Biochemist: This site on an ECF-subfamily RNA polymerase sigma-70 factor from Actinoplanes mixes greasy side chains with many arginines. How does a minibinder cover the first while accommodating the charge of the second?

The target sequence is MTSEEHFRRLHDAAYTDLMRFVRRRVPDDEVDDIVSTVFMIAWRRLGELPGDAVPWLFGVARNVMAAQSRTRNRHAVVDVRMVSDDRAPGVVARIDLVRAWWTLSAADHEVLALVAFDGLTDTQAATVLGCRPTTYRMRLSRARRRLRDAMSQPAPRPAPSWSPA

The 82-residue starting binder is MRERAERTFDRLWDEHVEGFYREHPNLSESAEDLMAVVVYLLLAERTEELKAEASPEDREFVEREARKFSERYRDFRRRRHR

Folding the sequences together gives this model.
């Protein structure tokens, strides 16, 4: 199999997953540049790709996003987006989740998202983060506990109609 | 124990995957990501509750069933994003 054929197979297999991964973490107008950069790096390092290339590509994307984020703002941190949707079912219960999510750190968001949004196994997520699977599982367990605890807070009552002017 | 675990995960699927998506056919991708957090949080909670009461042998069964749920759910979500 030629290098061009190998790369084409990689690109066709991973493009959609990589696009979604990046789109959750950067503004829409940056997505194409980051995805293109990741595949350029993959082409240049094609002989280094592991058999399970997706976590490797996500790790590369994570590094590219972090570097480009710091170029725009030296204090910026890449964070996973969580968007409230008024059409979400059980709006009251989902409002509690959205509020609880915002109480968590960007590091907790990343750990939760790799499994929940990006569909990775614990082992794959550990590869993305460059840590051991036991470390990832501990961080995931802690992030879930923090989220659950934040959701268990009583929902605030609706604001009174007399709200301050 | 094994039957209880199967019923627990079947109920989780029926209520929070199948029933939920049937009642809300026009979810945005963001709303589906939000719901996935809920599903995985509930899965983790149910799995830990079952494991706390299970024999060592049955804990492995519970973990396998939880992994099967996760695989099924990932496939279900992929089909929705065609």
């Amino acid at each position: 199999m030629t290098s061009e054929e190998h790369f084409r197979r990689l690109h066709d297999a991973a493009y959609t997953d990589l696009m979604r991964f990046v789109r959750r973490r950067v503004p829409d107008d940056e997505v194409d540049d980051i995805v293109s950069t990741v595949f350029m790096i993959a082409w240049r390092r094609l002989g280094e790709l592991p058999g399970d290339a997706v976590p490797w590509l996500f790790g590369v994307a994570r590094n590219v996003m972090a570097a480009q984020s710091r170029t725009r703002n030296r204090h910026a941190v890449v964070d996973v987006r969580m968007v409230s949707d008024d059409r979400a079912p059980g709006v009251v219960a989902r409002i509690d989740l959205v509020r609880a999510w915002w109480t968590l750190s960007a590091a907790d968001h990343e750990v939760l998202a790799l499994v929940a949004f990006d569909g990775l196994t614990d082992t794959q997520a550990a590869t993305v983060l460059g840590c051991r699977p036991t470390t990832y599982r501990m961080r995931l367990s802690r992030a879930r506990r923090r989220l659950r605890d934040a959701m268990s807070q009583p929902a605030p009552r609706p604001a009174p109609s007399w709200s301050p002017a | 124990m094994r039957e209880r675990a199967e019923r627990t995960f079947d109920r989780l699927w029926d209520e929070h995957v199948e029933g939920f998506y049937r009642e809300h056919p026009n979810l945005s991708e963001s709303a589906e990501d939000l719901m996935a957090v809920v599903v995985y949080l509930l899965l983790a909670e149910r799995t830990e509750e079952l494991k706390a009461e299970a024999s060592p042998e049955d804990r492995e069964f519970v973990e396998r069933e939880a992994r099967k749920f996760s695989e099924r759910y990932r496939d279900f979500r992929r089909r929705r994003h065609r």

Structural biologist: It lays its second helix along the site, with the third alongside. All the structures and outcomes here are computed predictions, with no experimental check.

Biochemist: What does the first trial, A44->R in the binder's second helix, do?

Structural biologist: It brings a large predicted loss. Alanine rests against the target's R144, whereas the arginine variant has no reliable placement on the target. A long, positive side chain probably meets both crowding and repulsion there.

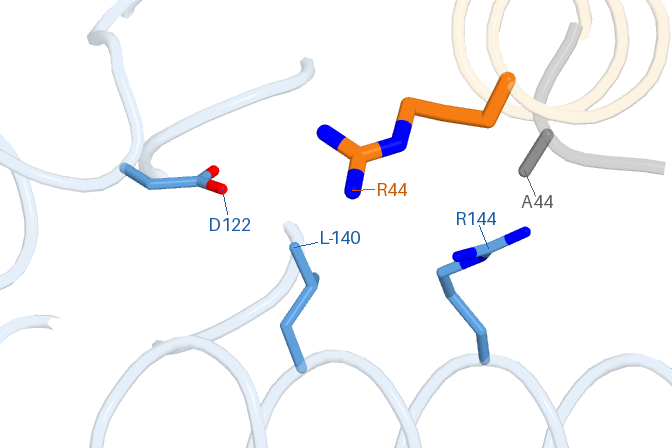
A44->R near the target's D122, L140 and R144, with the old side chain gray, the new one orange and target residues blue. Each close-up shows one of several predicted models, with close polar atoms joined by dashes; the discussion ignores those that don't recur across predictions.

Biochemist: And S28->L, in the loop before that helix?

Structural biologist: That is predicted to be harmless, with no gain either. Serine's hydrogen bond to the target's D85 dwindles to a glancing leucine contact, while binder H24 picks up the target's G90. The bond seems dispensable. We keep the starting sequence as the working design.

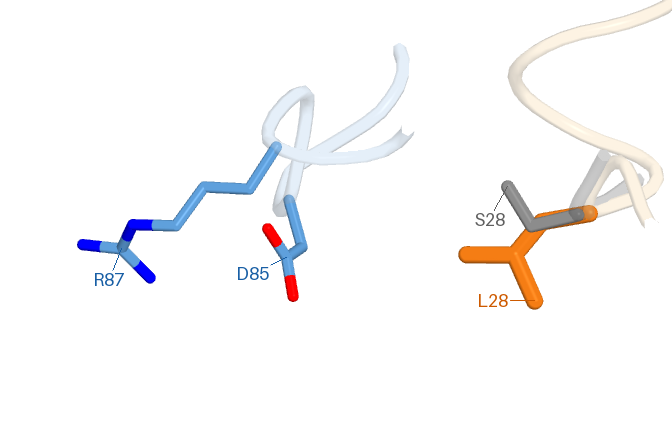
S28->L beside the target's D85 and R87.

Biochemist: What about L41->D in the second helix?

Structural biologist: The modelled interaction gets much weaker. Leucine lies against the target's R144 and L147, and with aspartate no convincing complex emerges. Despite the nearby positive charge, this spot probably needs a hydrocarbon to cover the target's leucine and the arginine's nonpolar stem.

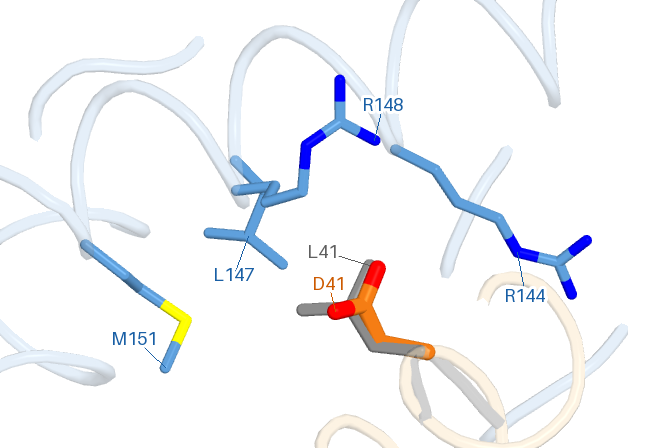
L41->D, overlaid on the earlier design's pose, with the target's R144, L147, R148 and M151.

Biochemist: How does F20->L in the first helix fare?

Structural biologist: It is a predicted gain and enters the working design. Phenylalanine only grazes the target's P89, and leucine has no consistent target contact, so the contacts don't explain the improvement.

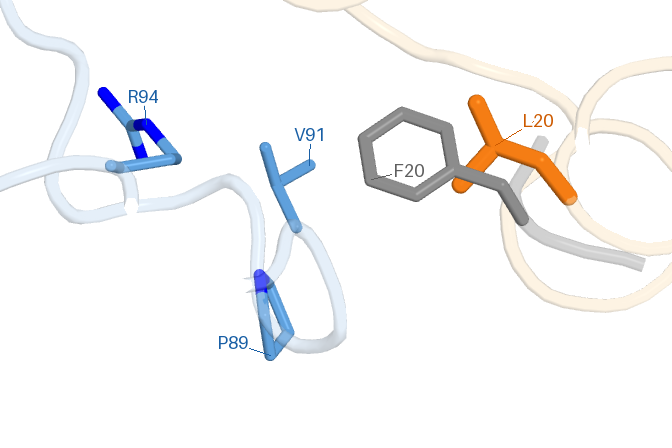
F20->L near the target's P89, V91 and R94.

Biochemist: Suppose E29->A in the second helix comes with R77->A in the third?

Structural biologist: Together they are predicted to be very harmful. Binder E29 forms salt bridges with the target's R20 and R24. Binder R77, though close to that positive R24, hydrogen-bonds to the backbone of target A116. Alanines can do neither job, and the binder's position becomes uncertain. We can't tell which removal matters more.

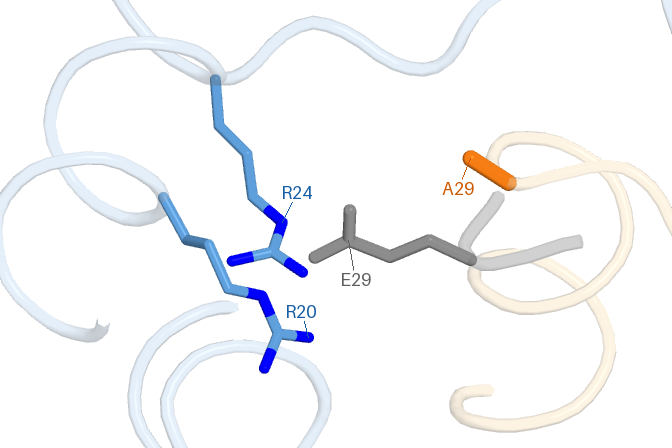
E29->A, one of the paired changes, with the target's R20 and R24.

Biochemist: Back at binder position 44, what does A44->M do?

Structural biologist: It makes the modelled interaction much weaker. Alanine just brushes the target's R144 in the working design, while methionine leans on both R144 and R148. Since neutral methionine and charged arginine both fare badly, I infer that this position needs to stay small.

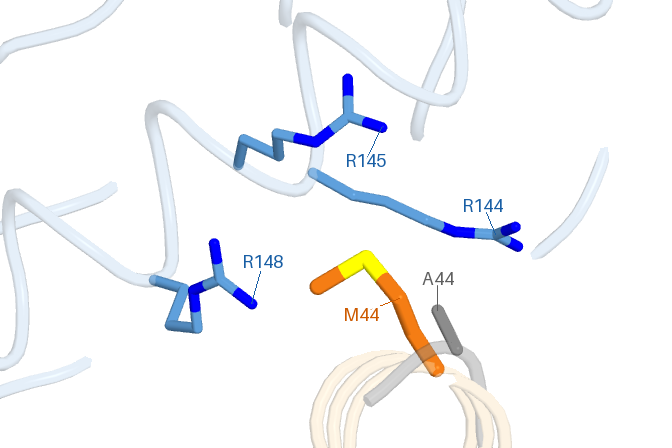
A44->M beside the target's R144, R145 and R148.

Biochemist: And Y40->E in the second helix, together with R77->Q?

Structural biologist: The pair gives a large predicted loss. Glutamate makes a salt bridge with the target's R144 but gives up tyrosine's contacts with V115 and A116. Glutamine loses R77's backbone hydrogen bond. Binder A36 also leaves target A116, while binder S30 meets target D85. The new charge pair apparently can't make up for what goes, though either change could be responsible.

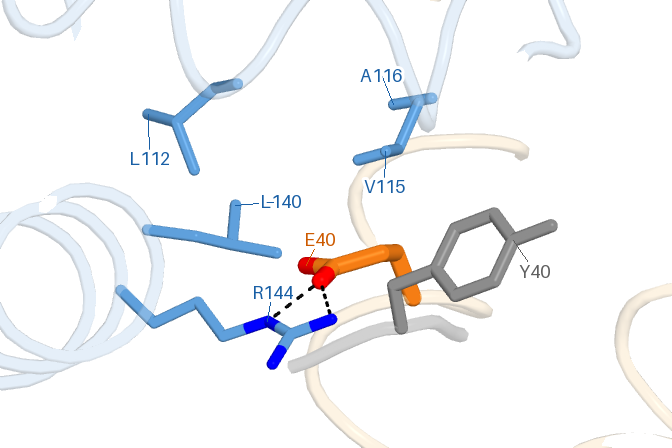
Y40->E among the target's L112, V115, A116, L140 and R144.

Biochemist: What happens with S30->P and V37->L, both in the second helix?

Structural biologist: The modelled interaction gets stronger, and both are carried forward. Proline keeps serine's contact with the target's V83. At 37, valine touches the target's L97 and F117, whereas leucine reaches L97, W101 and L147. Binder D33, L34 and Y40 gain contacts with target R24, V98 and L140 respectively, although the E29 bridge to target R24 and the A36 contact with target A116 go.

Leucine may fill the hydrophobic patch better, and proline can suit the start of a helix, but this trial doesn't separate them.

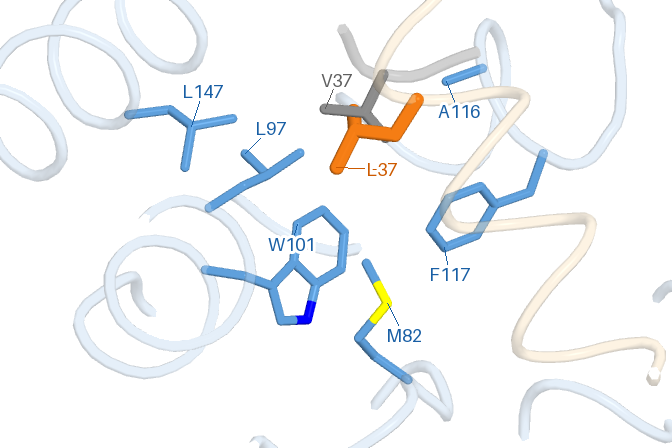
V37->L among the target's M82, L97, W101, A116, F117 and L147.

Biochemist: How about A36->F in the second helix with R74->I in the third?

Structural biologist: That combination is predicted to be very harmful. Phenylalanine presses on the target's A116, which alanine hardly reaches, and isoleucine retains arginine's contact with target G119. New contacts appear around the target's D85, A88 and P89. However, binder D33 loses its close fit against target R24, binder E48 its salt bridge to target R144, and binder R77 its hydrogen bond to the target's F117 backbone. The binder may be shifting, and neither change can be singled out.

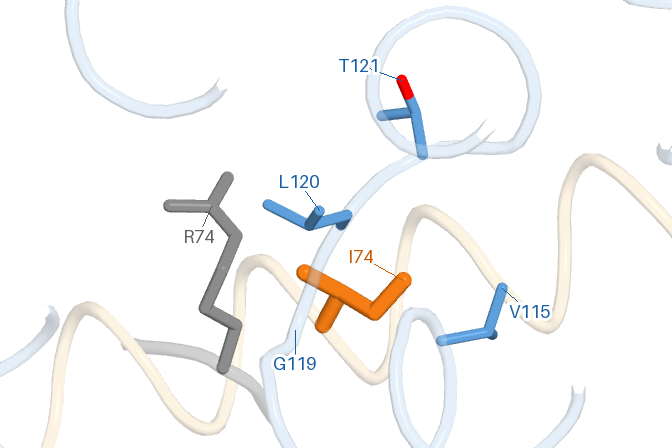
R74->I with the target's V115, G119, L120 and T121.

Biochemist: What of D33->E and V38->A, again in the second helix?

Structural biologist: A large predicted loss follows. Glutamate preserves aspartate's salt bridge to the target's R24 and its contact with F117. Alanine touches the target's V92 instead of valine's partner, R94. Binder L37 gains target F117, while binder Y40 loses target L140. The longer acid or the reduced cover over R94 might matter, but these modest rearrangements don't readily explain so large an effect.

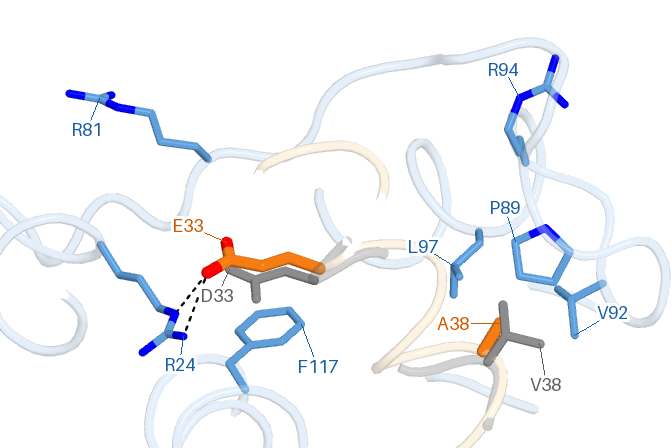
D33->E and V38->A with the target's R24, V92, R94, L97 and F117.

Biochemist: And L37->S combined with R74->A?

Structural biologist: The modelled interaction becomes far weaker. Leucine sits against the target's L97, W101 and L147, and arginine against G119. With both shortened, no dependable binding arrangement is found. A small, polar serine should suit that oily patch poorly, though losing binder R74 may contribute.

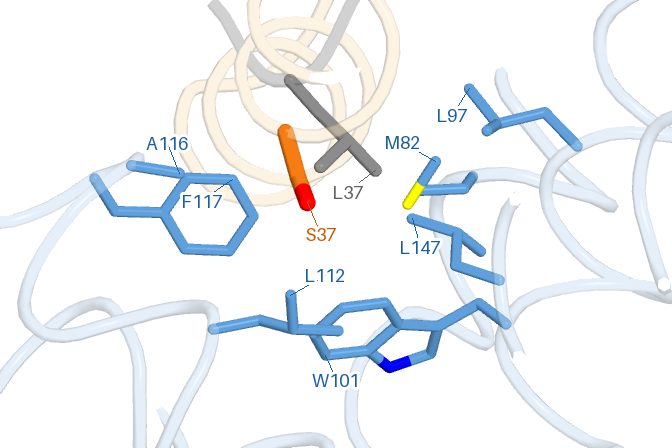
L37->S amid the target's L97, W101, F117 and L147.

Biochemist: What do L20->Y and M35->Q do in the first and second helices?

Structural biologist: They are predicted to be helpful, and both join the working design. Neither old side chain has a lasting target contact. Now tyrosine lies against the target's R94 and glutamine hydrogen-bonds to it. An aromatic face and an amide oxygen are both natural partners for arginine, but their individual shares are unclear from this trial.

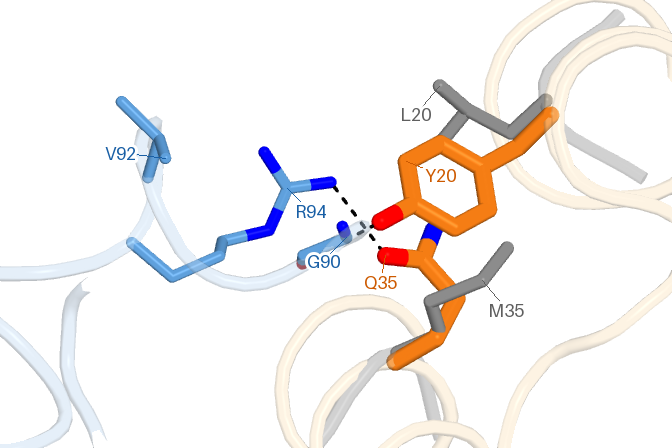
L20->Y and M35->Q near the target's G90, V92 and R94.

Biochemist: Then Y20->F, with H24->Y in the following loop?

Structural biologist: The modelled interaction is essentially unchanged, so the working design stands. The ring at binder position 20 moves from the target's R94 to G90. Where histidine skims target G90, tyrosine covers P89 and G90, and binder L34 gains target V83. These contacts may offset the one lost.

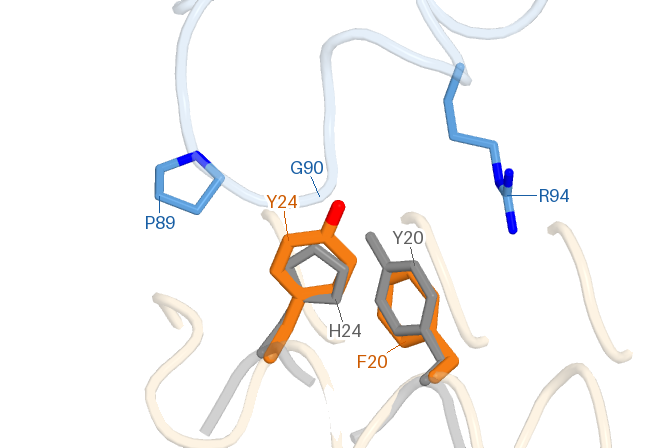
Y20->F and H24->Y with the target's P89, G90 and R94.

Biochemist: What does Q35->L do alone?

Structural biologist: It produces a clear predicted loss. Leucine can't accept glutamine's hydrogen bond from the target's R94 and finds no regular partner, as with the earlier methionine. Binder L41 also loses target L97. This isolates position 35 and suggests that the amide itself contributes.

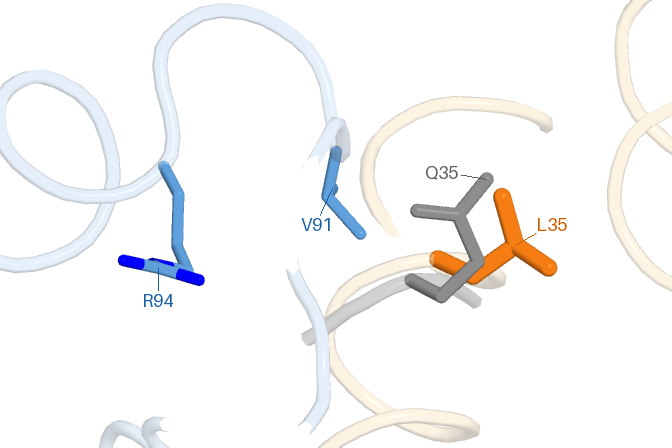
Q35->L beside the target's V91 and R94.

Biochemist: And P30->I with L37->F?

Structural biologist: They are predicted to be strongly harmful. Isoleucine keeps proline's contact with the target's V83. Phenylalanine retains leucine's L97 and W101 and adds the target's M82, L112, A116, F117 and L147. Yet binder D33 loses its close fit against target R24, and binder Y40 loses both target L140 and a hydrogen bond to target R144. The ring may wedge its neighbours away, although the change at 30 could also matter.

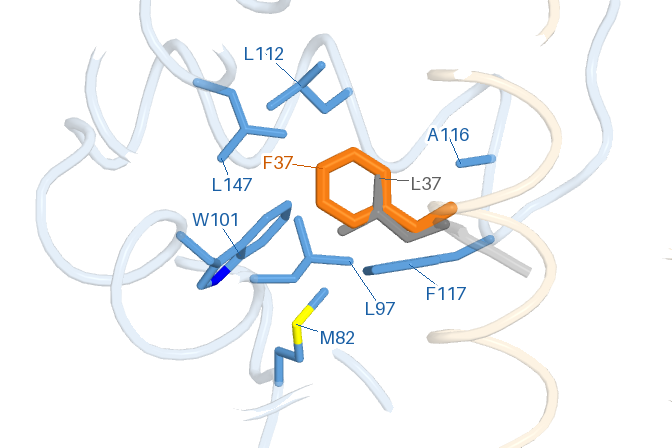
L37->F among the target's M82, L97, W101, L112, A116, F117 and L147.

Biochemist: How does P30->L fare by itself?

Structural biologist: It is predicted to be harmless but no better, so proline stays. Leucine keeps the contact with target V83 and adds target R81. Proline therefore seems replaceable, which points toward phenylalanine as the problem in the previous trial, though leucine is an imperfect stand-in for isoleucine.

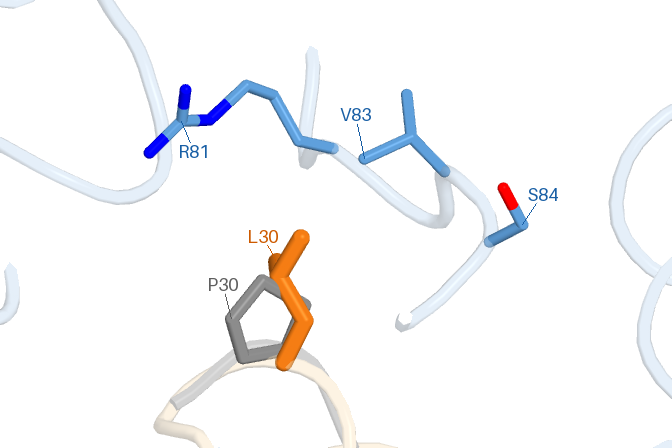
P30->L near the target's R81, V83 and S84.

Biochemist: Which design comes out best overall?

Structural biologist: The one carrying F20->Y, by way of leucine, with S30->P, M35->Q and V37->L. Its modelled interaction is much stronger than the starting binder's, and its interface is predicted with confidence.

Its sequence is MRERAERTFDRLWDEHVEGYYREHPNLSEPAEDLQALVVYLLLAERTEELKAEASPEDREFVEREARKFSERYRDFRRRRHR

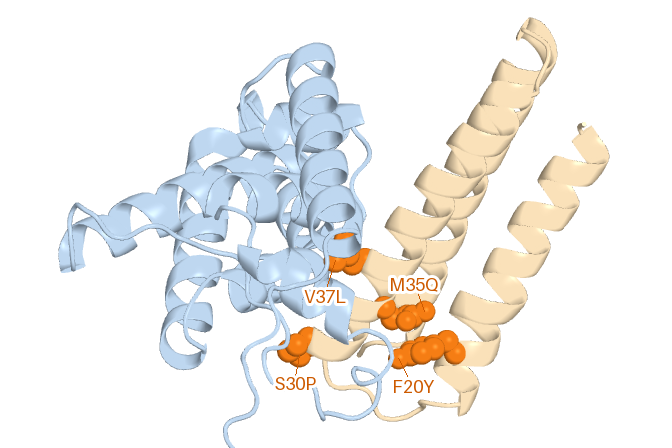
The whole final complex, with the target pale blue, the binder pale orange and side chains that differ from the start as orange spheres.

Biochemist: So what does this target want from a binder?

Structural biologist: The predictions favor a helix with medium-sized hydrophobic side chains at its centre. Binder L34, L37 and L41 cover the target's M82, L97, V98, W101 and L147, while binder Y40 spans target V115, A116, L140 and R144. Position 44 does best kept small.

Around that core, they favor specific polar partners. The binder's acidic E29 and D33 meet the target's R20, R23 and R24, and its Q35 bonds to target R94, flanked by binder Y20 and V38. From the third helix, R77 bonds to the target's backbone at A116 and F117, and R78 pairs with target D17. Of these, only Q35 is supported by a single change.

Binder positions 28 and 30 each tolerate leucine. The predictions argue against aspartate at 41, long side chains at 44 and leucine at 35. Less certainly, because those changes come in pairs, they disfavor serine or phenylalanine at 37, glutamate at 40, and removing the arginines at 74 and 77.